A binder for the bacteriophage lambda head decoration protein D faces a mixed surface, with nonpolar side chains scattered among acidic and basic ones. It has to cover the greasy patches without stranding a charge. The binder here is a nanobody, and both chains are numbered sequentially, with no antibody numbering scheme. All structures and changes in binding are computed, not measured.

Target: MSKRLDETIGAVGFDNLINGQYPPAEVFTVKIRKEATEAKIYKRGTVLALSTGTAGDGLRVILGTTAKSNETLTANCVLADDVEVGTASDAVATAYRTGHFNENSLITDNSHAISETDKEALRSAGILLSDAVAY

Starting design: QVQLVESGGGLVQAGGSLRLSCAASGSDLSKYLTGWYRQAPGKQRELVAAIEIDGEISYADSVKGRFTLSRDNAKNTVYLQMNSLKPEDTAVYYCNVLGERSYWGQGTQVTVSS

In silico complex, binder last:
């Protein structure tokens, strides 16, 4: 059983998201595109994709979201704290722009499997994925 | 051992103002993303305003233009100036420091009456 120093990131005392010291986790704020029909709570560890292209809006959505016509969604960062995303406005949230994370703790939309293309995009952003490491 | 001490909460009438303070010890706030969250009864805790390491400030849309976040590095303190307060701003407000580790204050109650 792996153990590491229990530091609260978000609300819980046991957290397997961060899986190594390198690269160091760096945080920033992002805006997440509002939901269309009903509010949803996005959990810490959710992989967010950046929206680009001629129909892109520069916001983030959960990786696995269906792209609009002429929108490109590229895996980009990992949500650092739970956030409620409502229907009235985009939500501001904190995310890791870099870091080393446990792939098994990551969350996507529509049961999206994290592809090799997704992993390459994350690595280019400064995010490394691996399995949990025993302490 | 980061400790965060919040102050400045209280009861205020709608349209009024409050200034929240968060004094940190044990760490230099300029090295972390620092922010204010709030949680109203029965609601999810939400990010209200944050300042990044490089000094860039972000606000939730619901408070933009009414709230101003600032940082005083000499005092190792962040402030949230809250103007034009509305009853929906009623919540416990928490100071947060985020890097690889996350630190929270105990919270300060803000109550806005109509």
């Amino acid at each position: 059983m792996s153990k590491r120093l229990d530091e609260t990131i978000g609300a819980v005392g046991f957290d397997n998201l961060i899986n190594g010291q390198y690269p160091p986790a760096e945080v920033f704020t992002v805006k997440i595109r509002k939901e269309a029909t009903e509010a949803k709570i996005y959990k810490r560890g959710t992989v967010l994709a950046l929206s680009t292209g001629t129909a892109g809006d520069g916001l983030r959505v959960i990786l696995g979201t269906t792209a609009k016509s002429n929108e490109t969604l590229t895996a980009n960062c990992v949500l650092a704290d739970d956030v409620e995303v409502g229907t009235a406005s985009d939500a501001v949230a904190t995310a890791y722009r870099t870091g080393h994370f446990n792939e098994n703790s990551l969350i996507t939309d529509n049961s999206h499997a994290i592809s090799e293309t997704d992993k390459e995009a994350l690595r280019s952003a400064g995010i490394l994925l691996s399995d949990a490491v025993a302490y | 051992q980061v400790q965060l001490v919040e102050s400045g909460g209280g009861l205020v009438q709608a349209g009024g103002s409050l200034r929240l303070s968060c004094a940190a010890s044990g760490s230099d706030l300029s090295k972390y993303l620092t922010g204010w969250y709030r949680q109203a009864p029965g609601k999810q805790r939400e990010l209200v305003a944050a300042i990044e390491i490089d000094g860039e400030i972000s606000y939730a849309d619901s408070v933009k233009g009414r709230f101003t976040l600032s940082r005083d590095n000499a005092k190792n303190t962040v402030y949230l100036q809250m103007n034009s307060l509305k009853p929906e701003d009623t919540a416990v407000y928490y100071c947060n420091v985020l890097g690889e580790r996350s630190y929270w204050g105990q919270g300060t109650q803000v109550t806005v009456s109509s």

In the starting design, binder L33 and L98 lie against the target's strands around V27 and T94. Binder E52, D61 and R101 pair with target R97, K31 and E7, respectively. Mutations always refer to the binder.

Trial 1. Does S58→I/E100→Q/R101→V/Y103→Q help or hurt?

Result: It is predicted to hurt badly. No reliable complex emerges. The mutations remove the hydrogen bond from CDR2's S58 to target T29 and the salt bridge from CDR3's R101 to target E7, while positions 100 and 103 only grazed the target. None can be blamed alone.

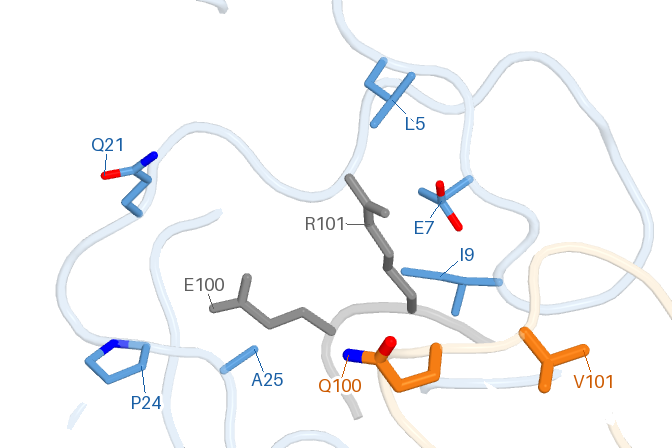
E100→Q and R101→V overlaid on the earlier pose near target E7, Q21 and A25, with old side chains gray, new ones orange and target residues blue. In every panel, a dashed line is a polar contact in that particular model; some don't hold up in repeat predictions, and the text doesn't count them.

Trial 2. What does I53→T/E56→I/L98→K/E100→Y do to complex formation?

Result: Complex formation is predicted to be favoured, and this becomes the best design so far. The pose shifts. In CDR3, K98 keeps leucine's packing on target V27 and T94 and adds a salt bridge to D81. Y100 settles against target I18, Q21 and A25, hydrogen-bonding to the P23 backbone and, through its own backbone, to Y96. CDR2 positions 53 and 56 make no lasting contact. CDR3 probably drives the gain, though no mutation is isolated.

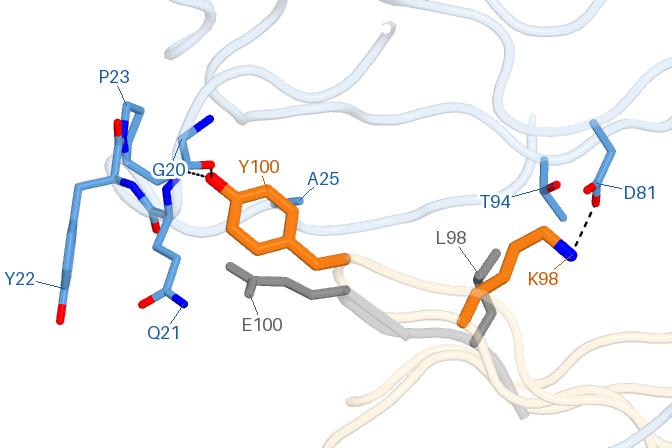
E100→Y and L98→K with target Q21, P23, A25, D81 and T94.

Trial 3. Is K98→I an improvement or a regression over the best design so far?

Result: A large predicted regression. Isoleucine cannot pair with target D81, and the model finds no convincing pose. Leucine served in the starting design, so the need for lysine may be specific to the shifted arrangement.

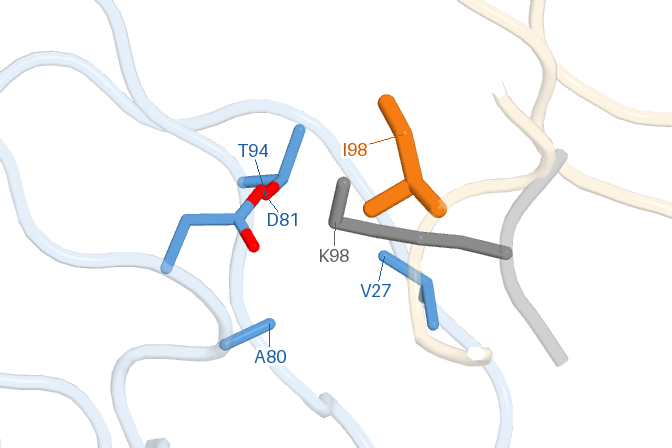
K98→I overlaid on the earlier pose near target V27, D81 and T94.

Trial 4. Does K98→H/S102→T make the binder less effective?

Result: Yes, far less effective in the prediction, with no dependable pose. CDR3's S102 only brushed target V12 and D81, so the lost lysine salt bridge is the likelier cause, though this pair cannot establish it.

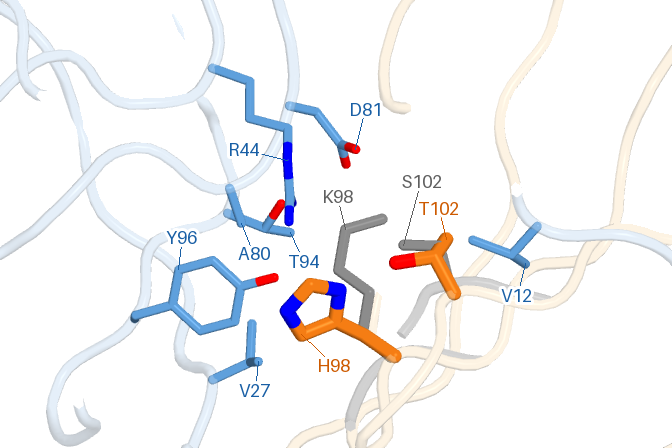
K98→H and S102→T overlaid on the earlier pose near target V12, V27 and D81.

Trial 5. How would you describe the impact of E52→Y on binding?

Result: Strongly negative, by prediction. In CDR2, E52 rests on target F28, hydrogen-bonds to the T29 backbone and pairs with R97. Tyrosine is neutral and much bulkier, which may explain why no credible complex forms.

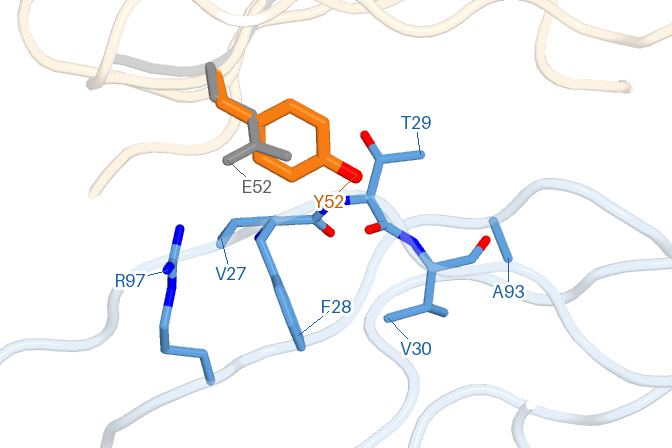
E52→Y overlaid on the earlier pose near target F28, T29 and R97.

Trial 6. Is Y100→V a better, worse or equivalent binder?

Result: Predicted to be about equivalent, so tyrosine stays. Valine gives up the hydrogen bonds and only skims target I9, I18, A25 and Y96, while binder K64 nears the like charge of target K31. The contacts do not explain why this costs so little.

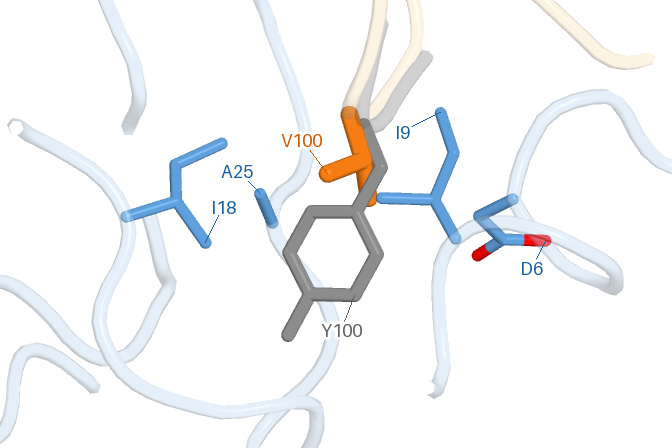
Y100→V, with the old binder overlaid on the new pose, near target I9, I18 and A25.

Trial 7. Does S102→R help or hurt?

Result: It is expected to hurt greatly, leaving no trustworthy pose. Serine sat at the edge of target V12 and D81. Arginine might seem a good partner for that aspartate, but it may crowd a spot that binder K98 already serves.

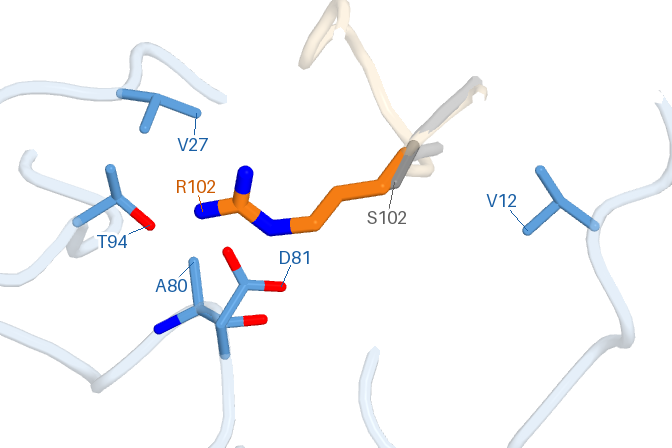
S102→R overlaid on the earlier pose near target V12 and D81.

Trial 8. What does K98→H alone do to complex formation?

Result: Complex formation is predicted to be strongly disfavoured, with no settled pose. This mutation is therefore enough to account for trial 4. Histidine, shorter and mostly neutral, is presumably a poor partner for target D81.

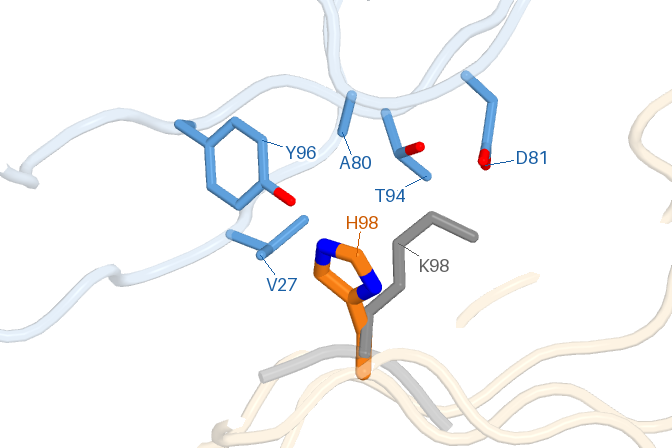
K98→H overlaid on the earlier pose near target V27, D81 and T94.

Trial 9. Is K98→N an improvement or a regression?

Result: A large regression in the model, which cannot place the binder reliably. Asparagine is polar, but lacks both the charge for target D81 and the long chain that lay across V27 and T94.

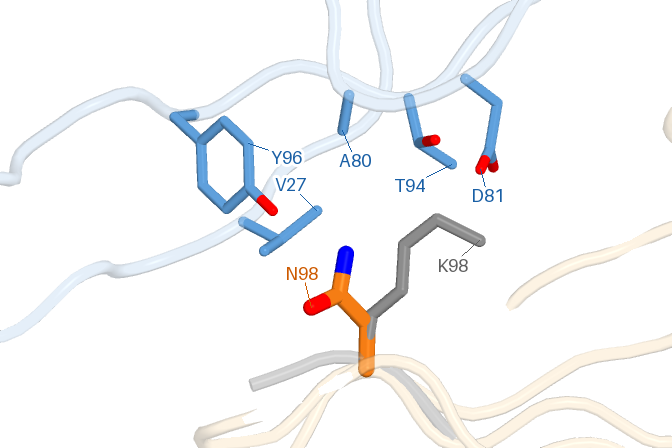
K98→N overlaid on the earlier pose near target V27, D81 and T94.

Trial 10. Does E52→H make the binder less effective?

Result: Yes, it is predicted to be less effective. Histidine still touches target F28, but the salt bridge to R97 becomes a hydrogen bond and the bond to T29 disappears. The pose shifts, binder Y100 loses its hydrogen bonds and its packing on target A25, and binder K64 approaches target K31. The carboxylate seems to help position the whole binder.

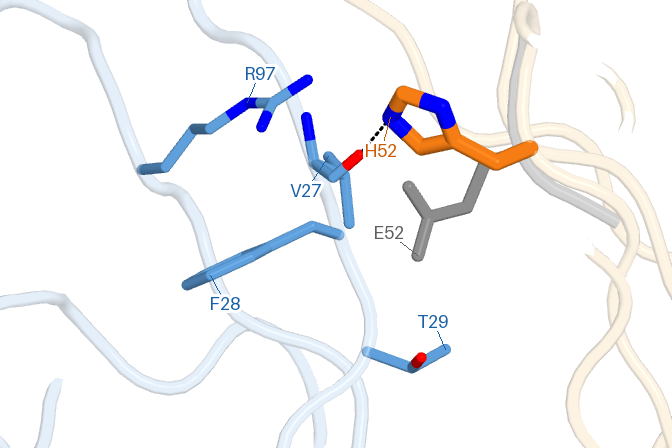
E52→H with target F28, T29 and R97.

Trial 11. What impact does K98→E have on binding?

Result: A strongly negative one is predicted, and no reliable complex appears. Reversing the charge would put an acid beside target D81, probably turning attraction into repulsion.

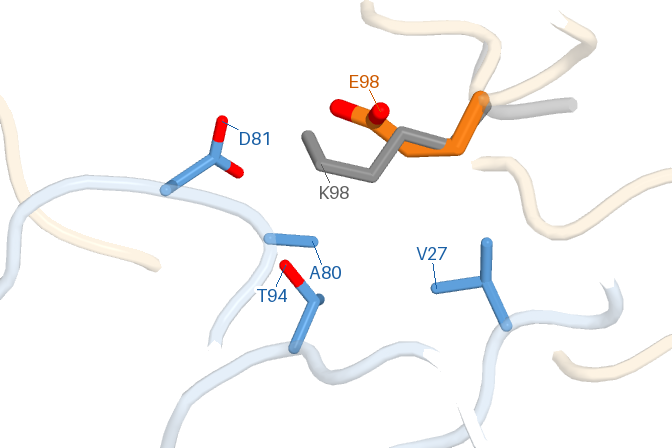
K98→E overlaid on the earlier pose near target V27, D81 and T94.

Trial 12. Is Y59→V a better, worse or equivalent binder?

Result: Equivalent, as modelled, and it is not kept. Either side chain at this CDR2 position only grazes target V92, so the ring appears to add little.

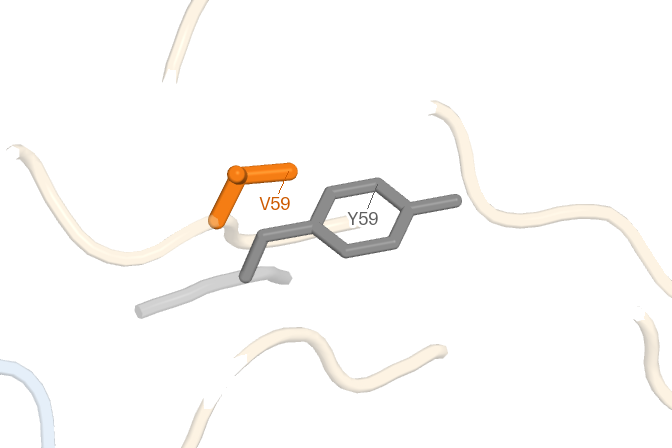
Y59→V, with no target residue close enough to be drawn.

Trial 13. Does S58→A help or hurt?

Result: It is predicted to help, and is carried forward. Serine's early hydrogen bond to target T29 is already absent, and alanine keeps the packing there, perhaps sparing the burial of an unpaired hydroxyl. Yet binder Y100 loses its hydrogen bonds to target P23 and Y96, so the contacts do not fully explain the gain.

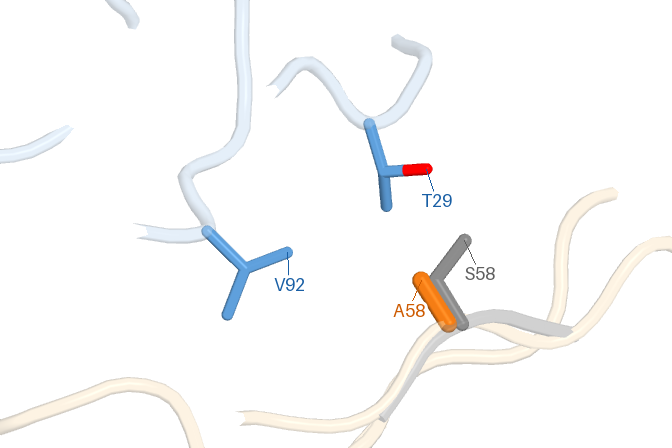
S58→A with target T29 and V92.

Trial 14. What does R101→Y do to complex formation?

Result: Complex formation is predicted to be favoured, giving a new best design so far. Arginine no longer pairs with target E7 and only brushes D6, whereas tyrosine packs against I18. The pose shifts, and binder Y100 regains its bonds to target P23 and Y96 and reaches G99. A ring covering nonpolar surface seems more useful than an idle charge.

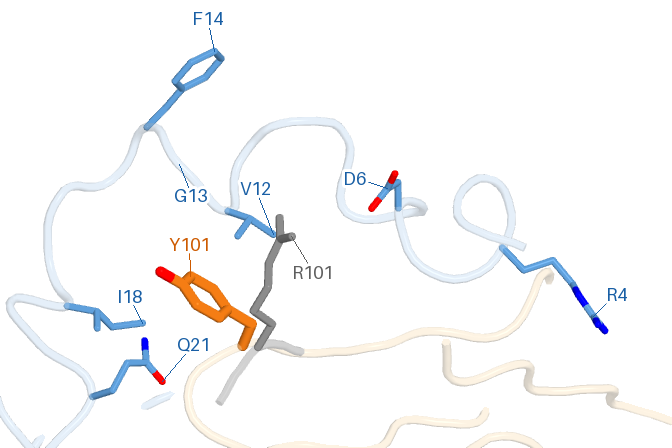
R101→Y with target D6, V12, I18 and Q21.

Trial 15. Is Y100→N an improvement or a regression?

Result: A predicted regression. Tyrosine's broad packing, on target I18, Q21, P24, A25, G99 and F101, gives way to a hydrogen bond with the A25 backbone. The pose moves and binder Y101 leaves I18. A short polar side chain may suit this largely nonpolar patch poorly.

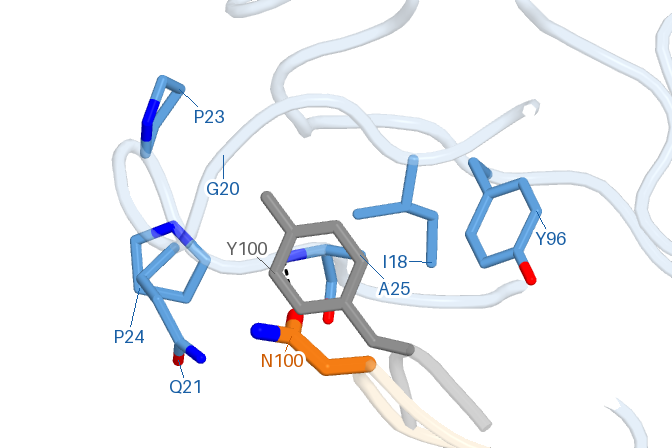
Y100→N with target I18, Q21, P24 and A25.

Trial 16. Does Y100→K make the binder less effective?

Result: No, it is predicted to be about equally effective, and tyrosine is retained. Lysine keeps the packing on target I18 and A25 and the backbone bond to Y96. Together with valine, this suggests that some hydrocarbon matters more here than an aromatic ring.

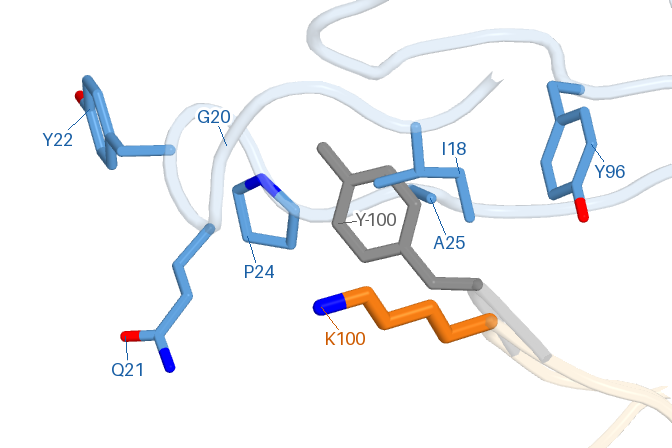
Y100→K with target I18, A25 and Y96.

Trial 17. How would you describe the impact of E52→K/T53→K/Y100→E/Y101→L?

Result: Strongly negative, by prediction, with no convincing pose. K52 would face target R97 with a like charge, and both CDR3 rings leave the I18 patch, while T53 only grazed target E26. The charge reversal is a plausible culprit, but its share is unknown.

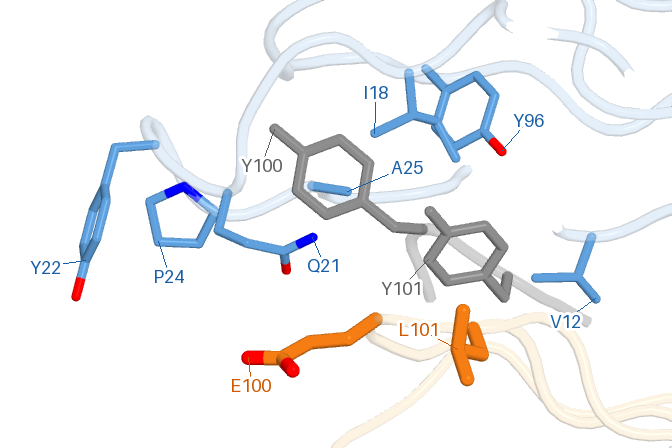
Y100→E and Y101→L overlaid on the earlier pose near target I18, Q21 and A25.

Trial 18. Is D54→K/Y103→L a better, worse or equivalent binder?

Result: A better binder, as computed, and both mutations are kept. In CDR3, L103 packs on target L5, where tyrosine made no lasting contact, and binder V97 joins it. Position 54 in CDR2 stays off the target. The new nonpolar cluster is the likely reason, though the two mutations are not separated.

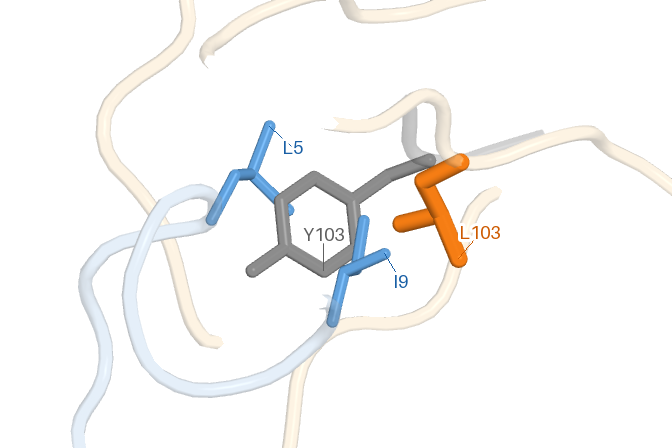
Y103→L with target L5 and I9.

This is the best design overall, predicted to bind far better than the starting one, with a confidently modelled interface. It carries I53→T/D54→K/E56→I/S58→A/L98→K/E100→Y/R101→Y/Y103→L.

Final design: QVQLVESGGGLVQAGGSLRLSCAASGSDLSKYLTGWYRQAPGKQRELVAAIETKGIIAYADSVKGRFTLSRDNAKNTVYLQMNSLKPEDTAVYYCNVKGYYSLWGQGTQVTVSS

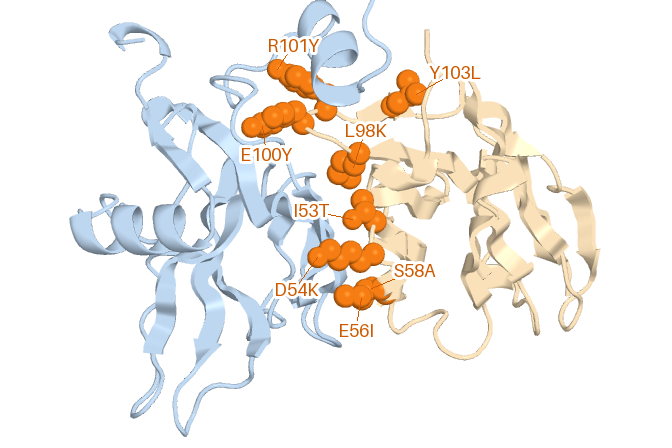
The final complex, with the target pale blue, the binder pale orange and side chains that differ from the start shown as orange spheres.

For this target, the predictions favour two charged anchors: glutamate at binder position 52 for target R97 and T29, and lysine at 98, lying over V27 and T94 to reach D81. Around them they favour nonpolar cover, with alanine at 58 against target T29, tyrosine at 101 on I18 and probably leucine at 103 on L5. Position 100 packs broadly as tyrosine, though valine and lysine do about as well in the designs tested. Binder L33, L47 and D61 also contact the target but are never varied. The predictions argue against replacing either anchor, against asparagine at 100 and against arginine at 102.